User: The target is an alpha/beta fold hydrolase from Sphaerobacter thermophilus, possibly just one domain: MGHYTQFFTTPDGIRIAYATLGQGLPLIYVPPFLSHLTLKWESPWFRSLNEALAAHFTLIRYDRYGCGLSDRNRTDFSYDVDVRILAALVDHLRLRRFALLGISDGGPVAVHYAVQHPRRVSHLLLYSFNCKAWDPTPTVELLLQLMRADWRVGVNGR

The binder is an antibody Fv, numbered sequentially along each chain: VH: EVQLVESGGGLVQPGGSLRLSCAASGFTISSVDMHWVRQAPGKGLEWVASIYAGNGDTSYADSVKGRFTISADTSKNTAYLQMNSLRAEDTAVYYCARDSDDPEIEDFIEYWGQGTLVTVSS VL: DIQMTQSPSSLSASVGDRVTITCRASQSVYNNLAWYQQKPGKAPKLLIYSASSLQSGVPSRFSGSRSGTDFTLTISSLQPEDFATYYCQQSMFLPETFGQGTKVEIK

Co-folded model of the target and the binder:
């Protein structure tokens, strides 16, 4: 898994780590602020979620500015910065249209991006996890069933 | 009925400028992506630029970036392509196009104009 | 940029023939591929969207398929009105890119 970690530099000179897995429609996972591409992958729960998503999507994960394998010298913590980083990732990957999954405090970043670029976001999925107390398996199965139904409706009848 | 009518093509010298117009009817231009696609004589199709007039997002082919500007006037339901610093290799029929608004085919161009010829020659 | 490589660049065929045109993407574009037909002096016409879905009003003799990064347009029984140039286009990545075209001529 670590061999899939890639890097790019934003126009502002900020180095951002990202990884891709799977094939299908692009889905960008906007993580909670405290994220690490490699360490999160070692969690069985997180790995199961991402492998399930990657079975149906080209799953794209990244470390936000100030986190994980991305540059850590952040001094401006406004959402404008997070949205610019997400936009830079989208431009680097040259994606025309994609789904966004915002989890926990990644949700506001995904929402702000989607409001600014409504034609670039095919689906906006917002989910708030309580990782301490819940078994992800039933929730992952339900989420996948909802995404499959929404995917077919979104592609065919949107 | 969706219709796209291009105008503004013609003969221009290298280094010159030209503005193409695409008058749209049967839909609201701010609701879909609009494109310019060109075809040099005897050659294939080349995407040039796109705009979403709802928020002003634009994108350009590298071959025209910095020289061409796509724009839209939603009050006239018209898209434009301002072409500056024209070169001989810009000689082509320029088609105005839009994506489908059918959710099943939204990411694909469904409607094309008949094209307007731009000839860049000294 | 995603390169779309069509083959053949041209072919000659008779009415009634089965014709196959291929398009290879330089990387995965999933099902975000369309096929267009263009007759001389006319604008392109959408035939196939999402790799295999037939556009409304297009005859059922046209079909499309995907295997990985390889896409195929098939005309099961060529008709006189099918002599044209065919283009594939990917729409997953910017810039959207077209194949070079395949000219289908009468033998």

Where is the site?

Reply: It spans target G24 to P26, L93 to R97 and Q116 to R120, mixing arginines with nonpolar residues. All structures and binding outcomes here are predicted, not measured.

User: The first trial makes heavy D33->P and D99->W and light Y30->F and L94->F. Both aspartates pair with target R96, D33 also with R119. Y30 rests on target G24 and L25, and L94 meets R94 and R96. Is the complex more or less stable?

Reply: Far less stable, as modelled, with no reliable pose. Lost acidic partners may contribute, but no single replacement can be blamed.

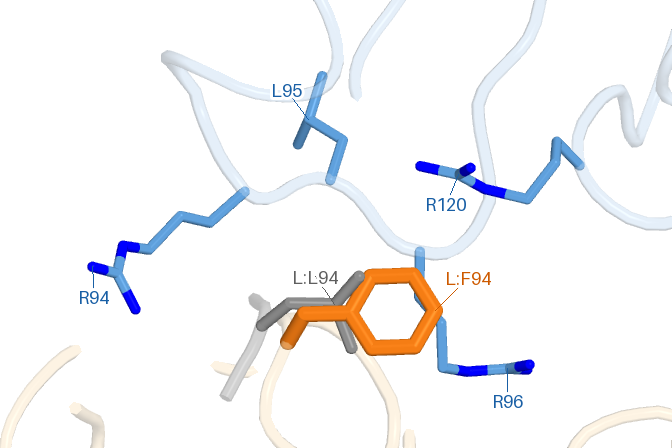
Light L94->F near target R94, L95, R96 and R120, with the old side chain gray, the new one orange and the target blue. Each close-up shows one of several predicted models, with close polar atoms joined by dashes; the text counts only contacts that most of the models share.

User: Heavy Y52 lies against target R119, and light M92 against P26. What's the binding outcome of heavy Y52->K and D99->W with light Y30->L and M92->W?

Reply: A large predicted reduction. No convincing complex forms, and lysine beside R119 may be repelled.

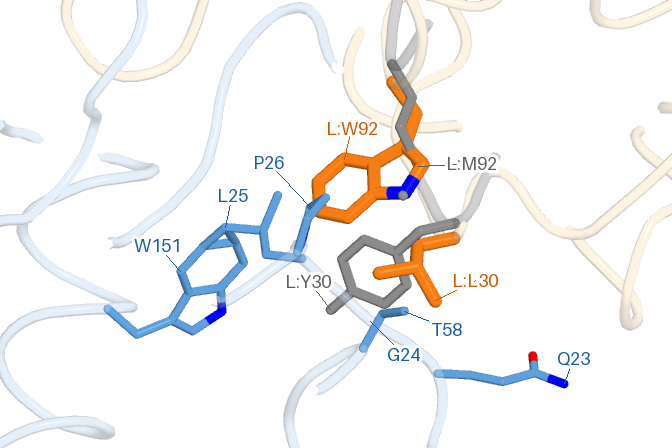
Light M92->W and Y30->L, overlaid on the earlier design's pose, near target G24, L25 and P26.

User: Heavy N55 hydrogen-bonds to target Q116's backbone. Does heavy N55->L, with heavy Y52->E and light M92->F, raise, lower or preserve binding?

Reply: It lowers predicted binding sharply, leaving the pose uncertain. Even an acid near R119 apparently cannot rescue this combination.

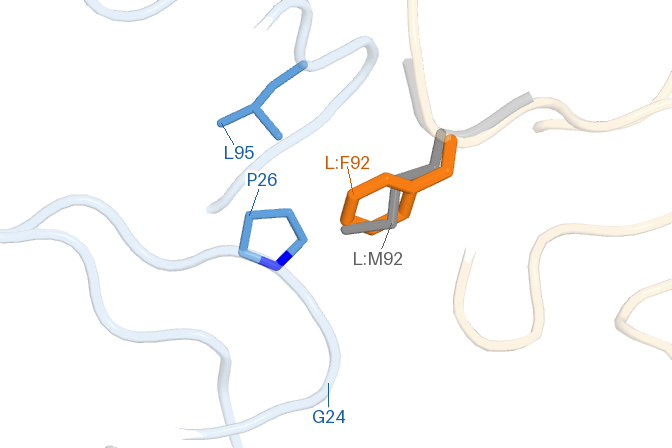
Light M92->F near target G24, P26 and L95.

User: Light M92 also shares a backbone hydrogen bond with target R96. Does M92->L alone compromise recognition?

Reply: No, predicted recognition improves, and this becomes the incumbent. Leucine keeps both contacts and adds packing and a backbone bond with target R97, while heavy Y52 reaches P118. The branched side chain probably seats the loop more snugly.

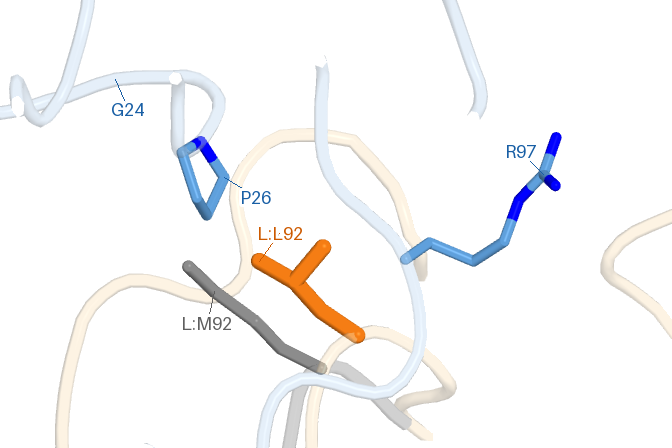
Light M92->L near target G24, P26 and R97.

User: Light S91 only grazes target R96 and R97. Is S91->T worth keeping?

Reply: Not especially; predicted binding barely changes, so the incumbent stays. T91 gains a backbone hydrogen bond to R96 and heavy D107 a salt bridge with it, without evident benefit.

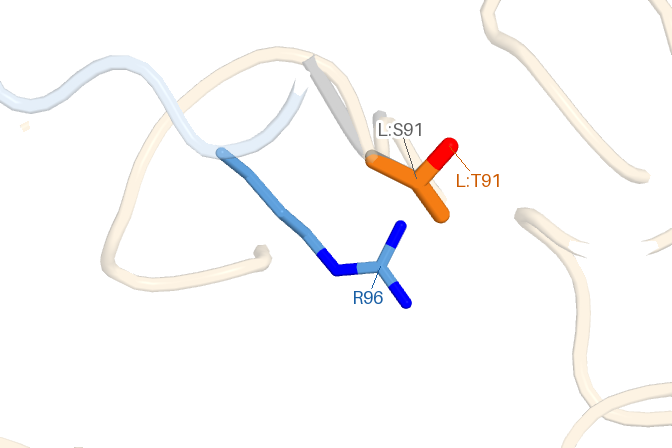
Light S91->T beside target R96.

User: Heavy V32 brushes target R119, Y52 covers P118 and R119, D99 pairs with R96 and R119, and light L92 contacts P26, R96 and R97. With heavy V32->L, Y52->F and D99->N and light L92->M, is the complex more or less stable?

Reply: Less stable, by prediction. F52 loses P118, N99 makes no salt bridges, and M92 loses R97. Heavy D33 and D62 also release target R96 and R94. Undoing the leucine probably accounts for part of the decline.

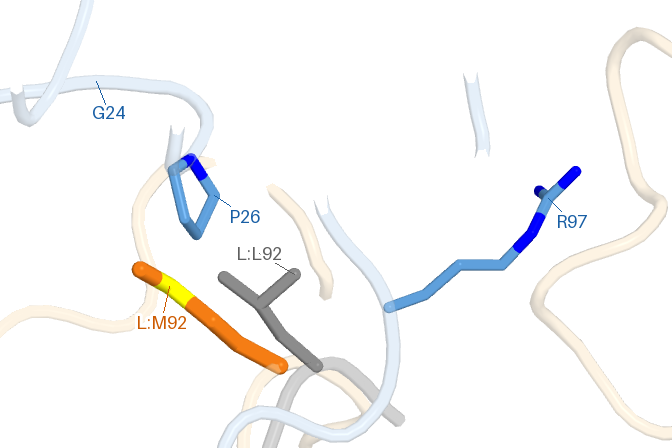
Light L92->M near target G24, P26 and R97.

User: What's the outcome of heavy N55->Y alone, at the residue bonded to target Q116?

Reply: A large reduction in predicted binding. Tyrosine lies against target V115 and Q116 but gives up the hydrogen bond. The ring may be too bulky for this edge of the site.

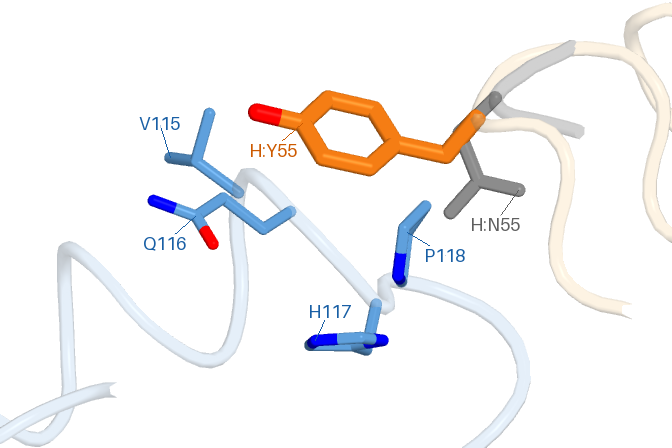
Heavy N55->Y near target V115, Q116, H117 and P118.

User: Light L92 sits against target P26 and R97. Does L92->D raise, lower or preserve binding?

Reply: It lowers computed binding greatly. Aspartate keeps P26 and the backbone bond to R96 but loses R97. Despite the nearby arginines, burying a charge against proline is probably costly.

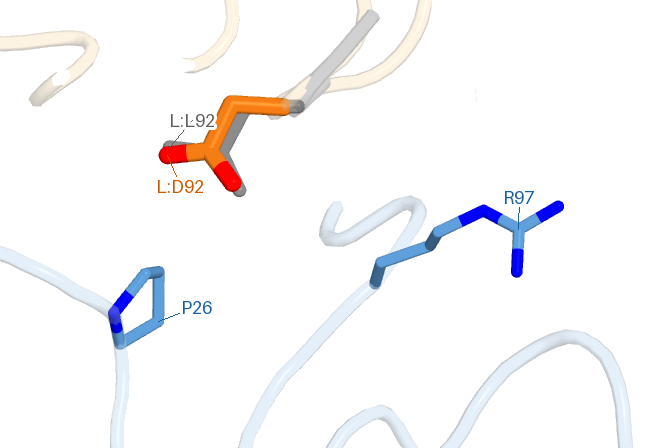
Light L92->D near target P26 and R97.

User: Heavy D107 holds target R96 and R97. Light F93 rests on target L95, L94 bonds with R94, and P95 skims R94. Does heavy D107->S with light F93->I, L94->R and P95->I compromise recognition?

Reply: Yes, severely in the prediction, with no dependable pose. The set removes an acid, adds a positive charge near arginines and may reshape light CDR3.

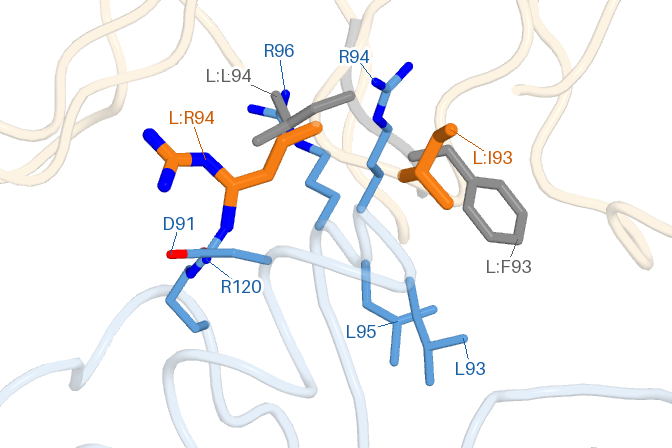
Light L94->R and F93->I near target R94, L95, R96 and R120.

User: Heavy N55 bonds to target Q116 and D99 to R96 and R119. Light N31 has no lasting contact, and S91 has only faint ones. Are heavy N55->S and D99->N with light N31->I and S91->T worth keeping?

Reply: Yes, predicted binding improves, and all four enter the incumbent. S55 trades its bond for packing on target P118, and heavy D57 settles against H117. N99 and T91 make only glancing contact, and I31 none. Serine may fit the edge better, though credit cannot be assigned. The D99 salt bridges appear dispensable here.

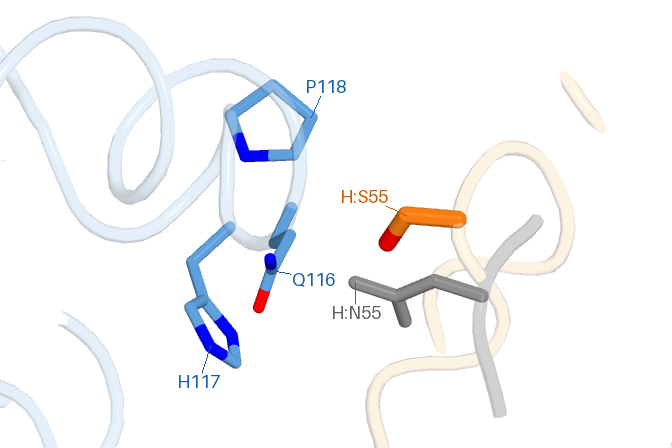
Heavy N55->S near target Q116, H117 and P118.

User: Heavy S31 has no steady contact. Does S31->D make the complex more or less stable?

Reply: About equally stable, as modelled, so it is not adopted. Aspartate just brushes target R119, probably too loosely to matter.

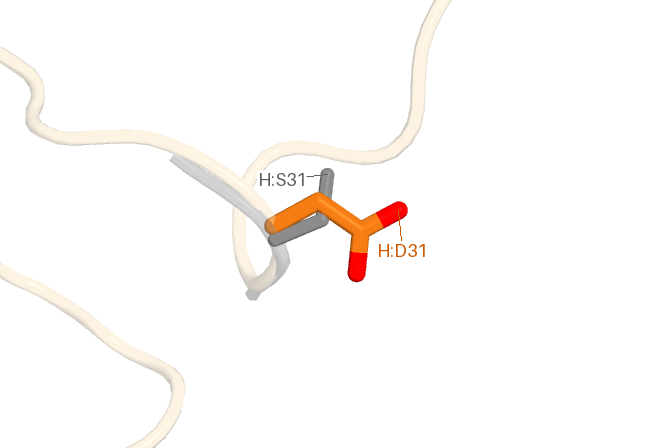
Heavy S31->D, with no target residue close enough to draw.

User: Heavy D33 pairs with target R96 and R119, and E106 with R97, R119 and R152. Light Y30 covers G24 and L25, and L94 meets R94 and R96. What's the outcome of heavy D33->K and E106->R with light Y30->R and L94->Y?

Reply: A steep reduction in predicted binding, without a credible pose. Positive charges facing an arginine-rich surface probably repel it.

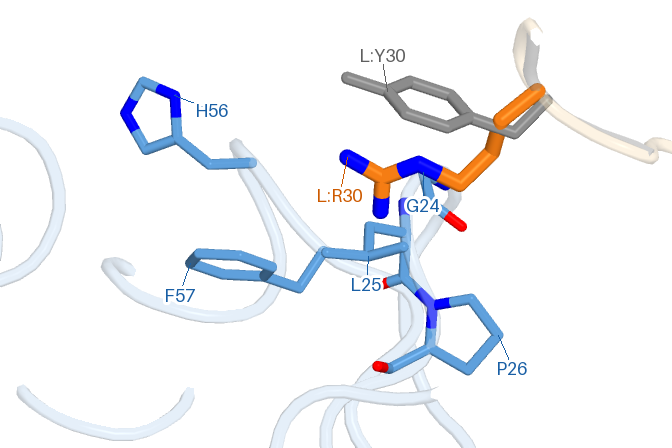
Light Y30->R, overlaid on the earlier design's pose, near target G24, L25 and P26.

User: Light N32 grazes target R97, while Y30, L92 and L94 keep their contacts. Do light Y30->S, N32->L, L92->M and L94->P raise, lower or preserve binding?

Reply: They lower predicted binding heavily, and no pose is trustworthy. Serine offers less packing surface, and proline lacks the backbone NH that may bond to target R94.

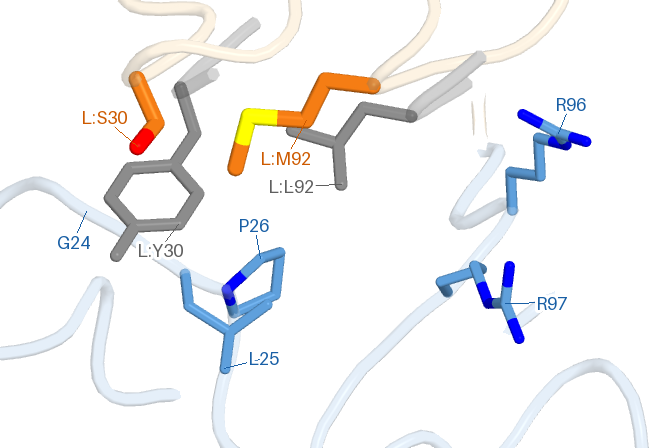
Light L92->M and Y30->S near target G24, L25, P26, R96 and R97.

User: Light S52 makes no regular contact. Does S52->T compromise recognition?

Reply: No, predicted recognition is essentially unaffected, and the incumbent stands. Threonine also stays clear of the target, though heavy D57 loses its packing on H117.

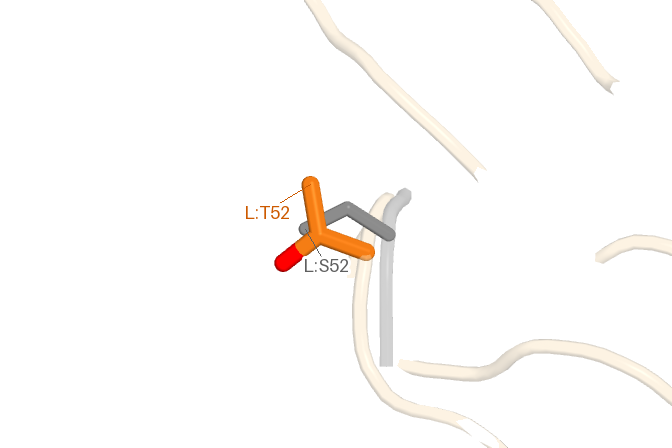
Light S52->T, with no target residue close enough to draw.

User: Heavy D33 pairs with target R96 and R119, S55 touches P118, and light Y30 covers G24 and L25. Are heavy D33->L and S55->M with light Y30->L worth keeping?

Reply: No, predicted binding declines sharply. L33 loses its salt bridges, although M55 packs against target Q116 and P118 and L30 keeps the tyrosine's partners. The missing acid and extra bulk at heavy 55 are both plausible causes.

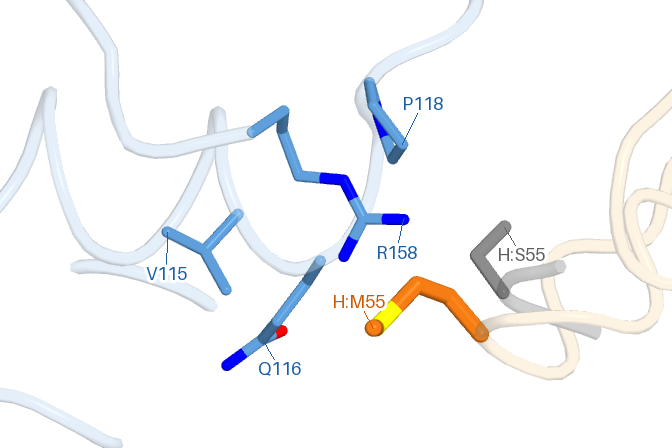
Heavy S55->M near target V115, Q116, P118 and R158.

User: Heavy Y52 covers target P118 and R119, S100 skims R119, and light F93 rests on L95. With heavy Y52->W and S100->W and light Y30->M and F93->Y, is the complex more or less stable?

Reply: Far less stable, by prediction. W52 reaches target R96, R119 and R120, W100 bonds to R119, M30 keeps G24 and L25, and Y93 adds P26. But the pose shifts, pulling light L92 off R97 and heavy S55 off P118. The larger rings may displace a better fit.

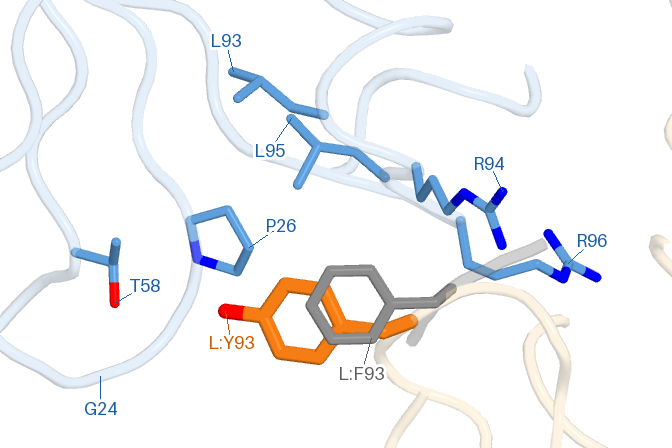
Light F93->Y near target P26, R94, L95 and R96.

User: Heavy S31 and light Q55 lack steady contacts, and light N32 grazes target R97. What's the outcome of heavy S31->D with light N32->M and Q55->L?

Reply: An improvement in predicted binding, so all three join the incumbent. M32 packs against R97, D31 brushes R119, and L55 stays clear. Target R96 loses its salt bridge with heavy D33 but gains one with D107 and a backbone bond from light T91. Since S31->D alone changes little, methionine against the arginine's nonpolar stem is a plausible contributor, though it is not isolated.

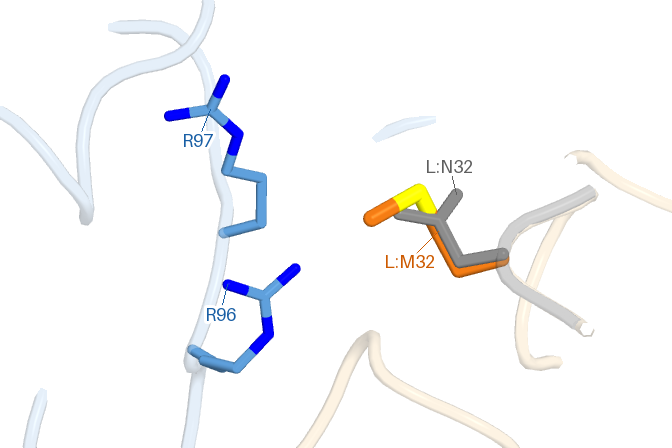
Light N32->M near target R96 and R97.

User: Which design is best overall?

Reply: That one, with a confidently modelled interface and far better predicted binding than the start. It carries heavy S31->D, N55->S and D99->N, and light N31->I, N32->M, Q55->L, S91->T and M92->L: VH: EVQLVESGGGLVQPGGSLRLSCAASGFTISDVDMHWVRQAPGKGLEWVASIYAGSGDTSYADSVKGRFTISADTSKNTAYLQMNSLRAEDTAVYYCARNSDDPEIEDFIEYWGQGTLVTVSS VL: DIQMTQSPSSLSASVGDRVTITCRASQSVYIMLAWYQQKPGKAPKLLIYSASSLLSGVPSRFSGSRSGTDFTLTISSLQPEDFATYYCQQTLFLPETFGQGTKVEIK

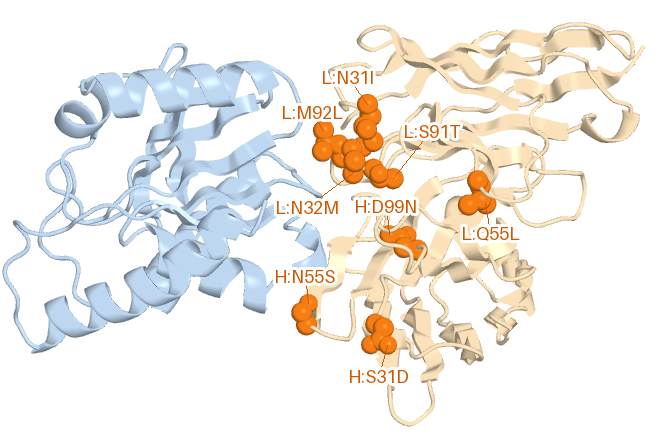
The final complex, with the target pale blue, the binder pale orange and side chains that differ from the start as orange spheres.

User: What does this target want from a binder?

Reply: The predictions favor acids around its arginines: heavy D33, E106 and D107 and light E96 serve target R96, R97 and R119, and light D1 meets R94. They also favor close nonpolar packing, with light Y30 on target G24 and L25, M32 on R97, F93 on L95, and heavy Y52 on P118 and R119. Light L92 and L94 add backbone bonds along target R94 to R97, and leucine at light 92 is the clearest single gain. Heavy D57 bonds to target H117, and heavy 55 seems best kept small.

They argue against an acid at light 92 and a large ring at heavy 55. Less certainly, since those replacements come in groups, they discourage positive charges facing the arginines and bulk that shifts the pose.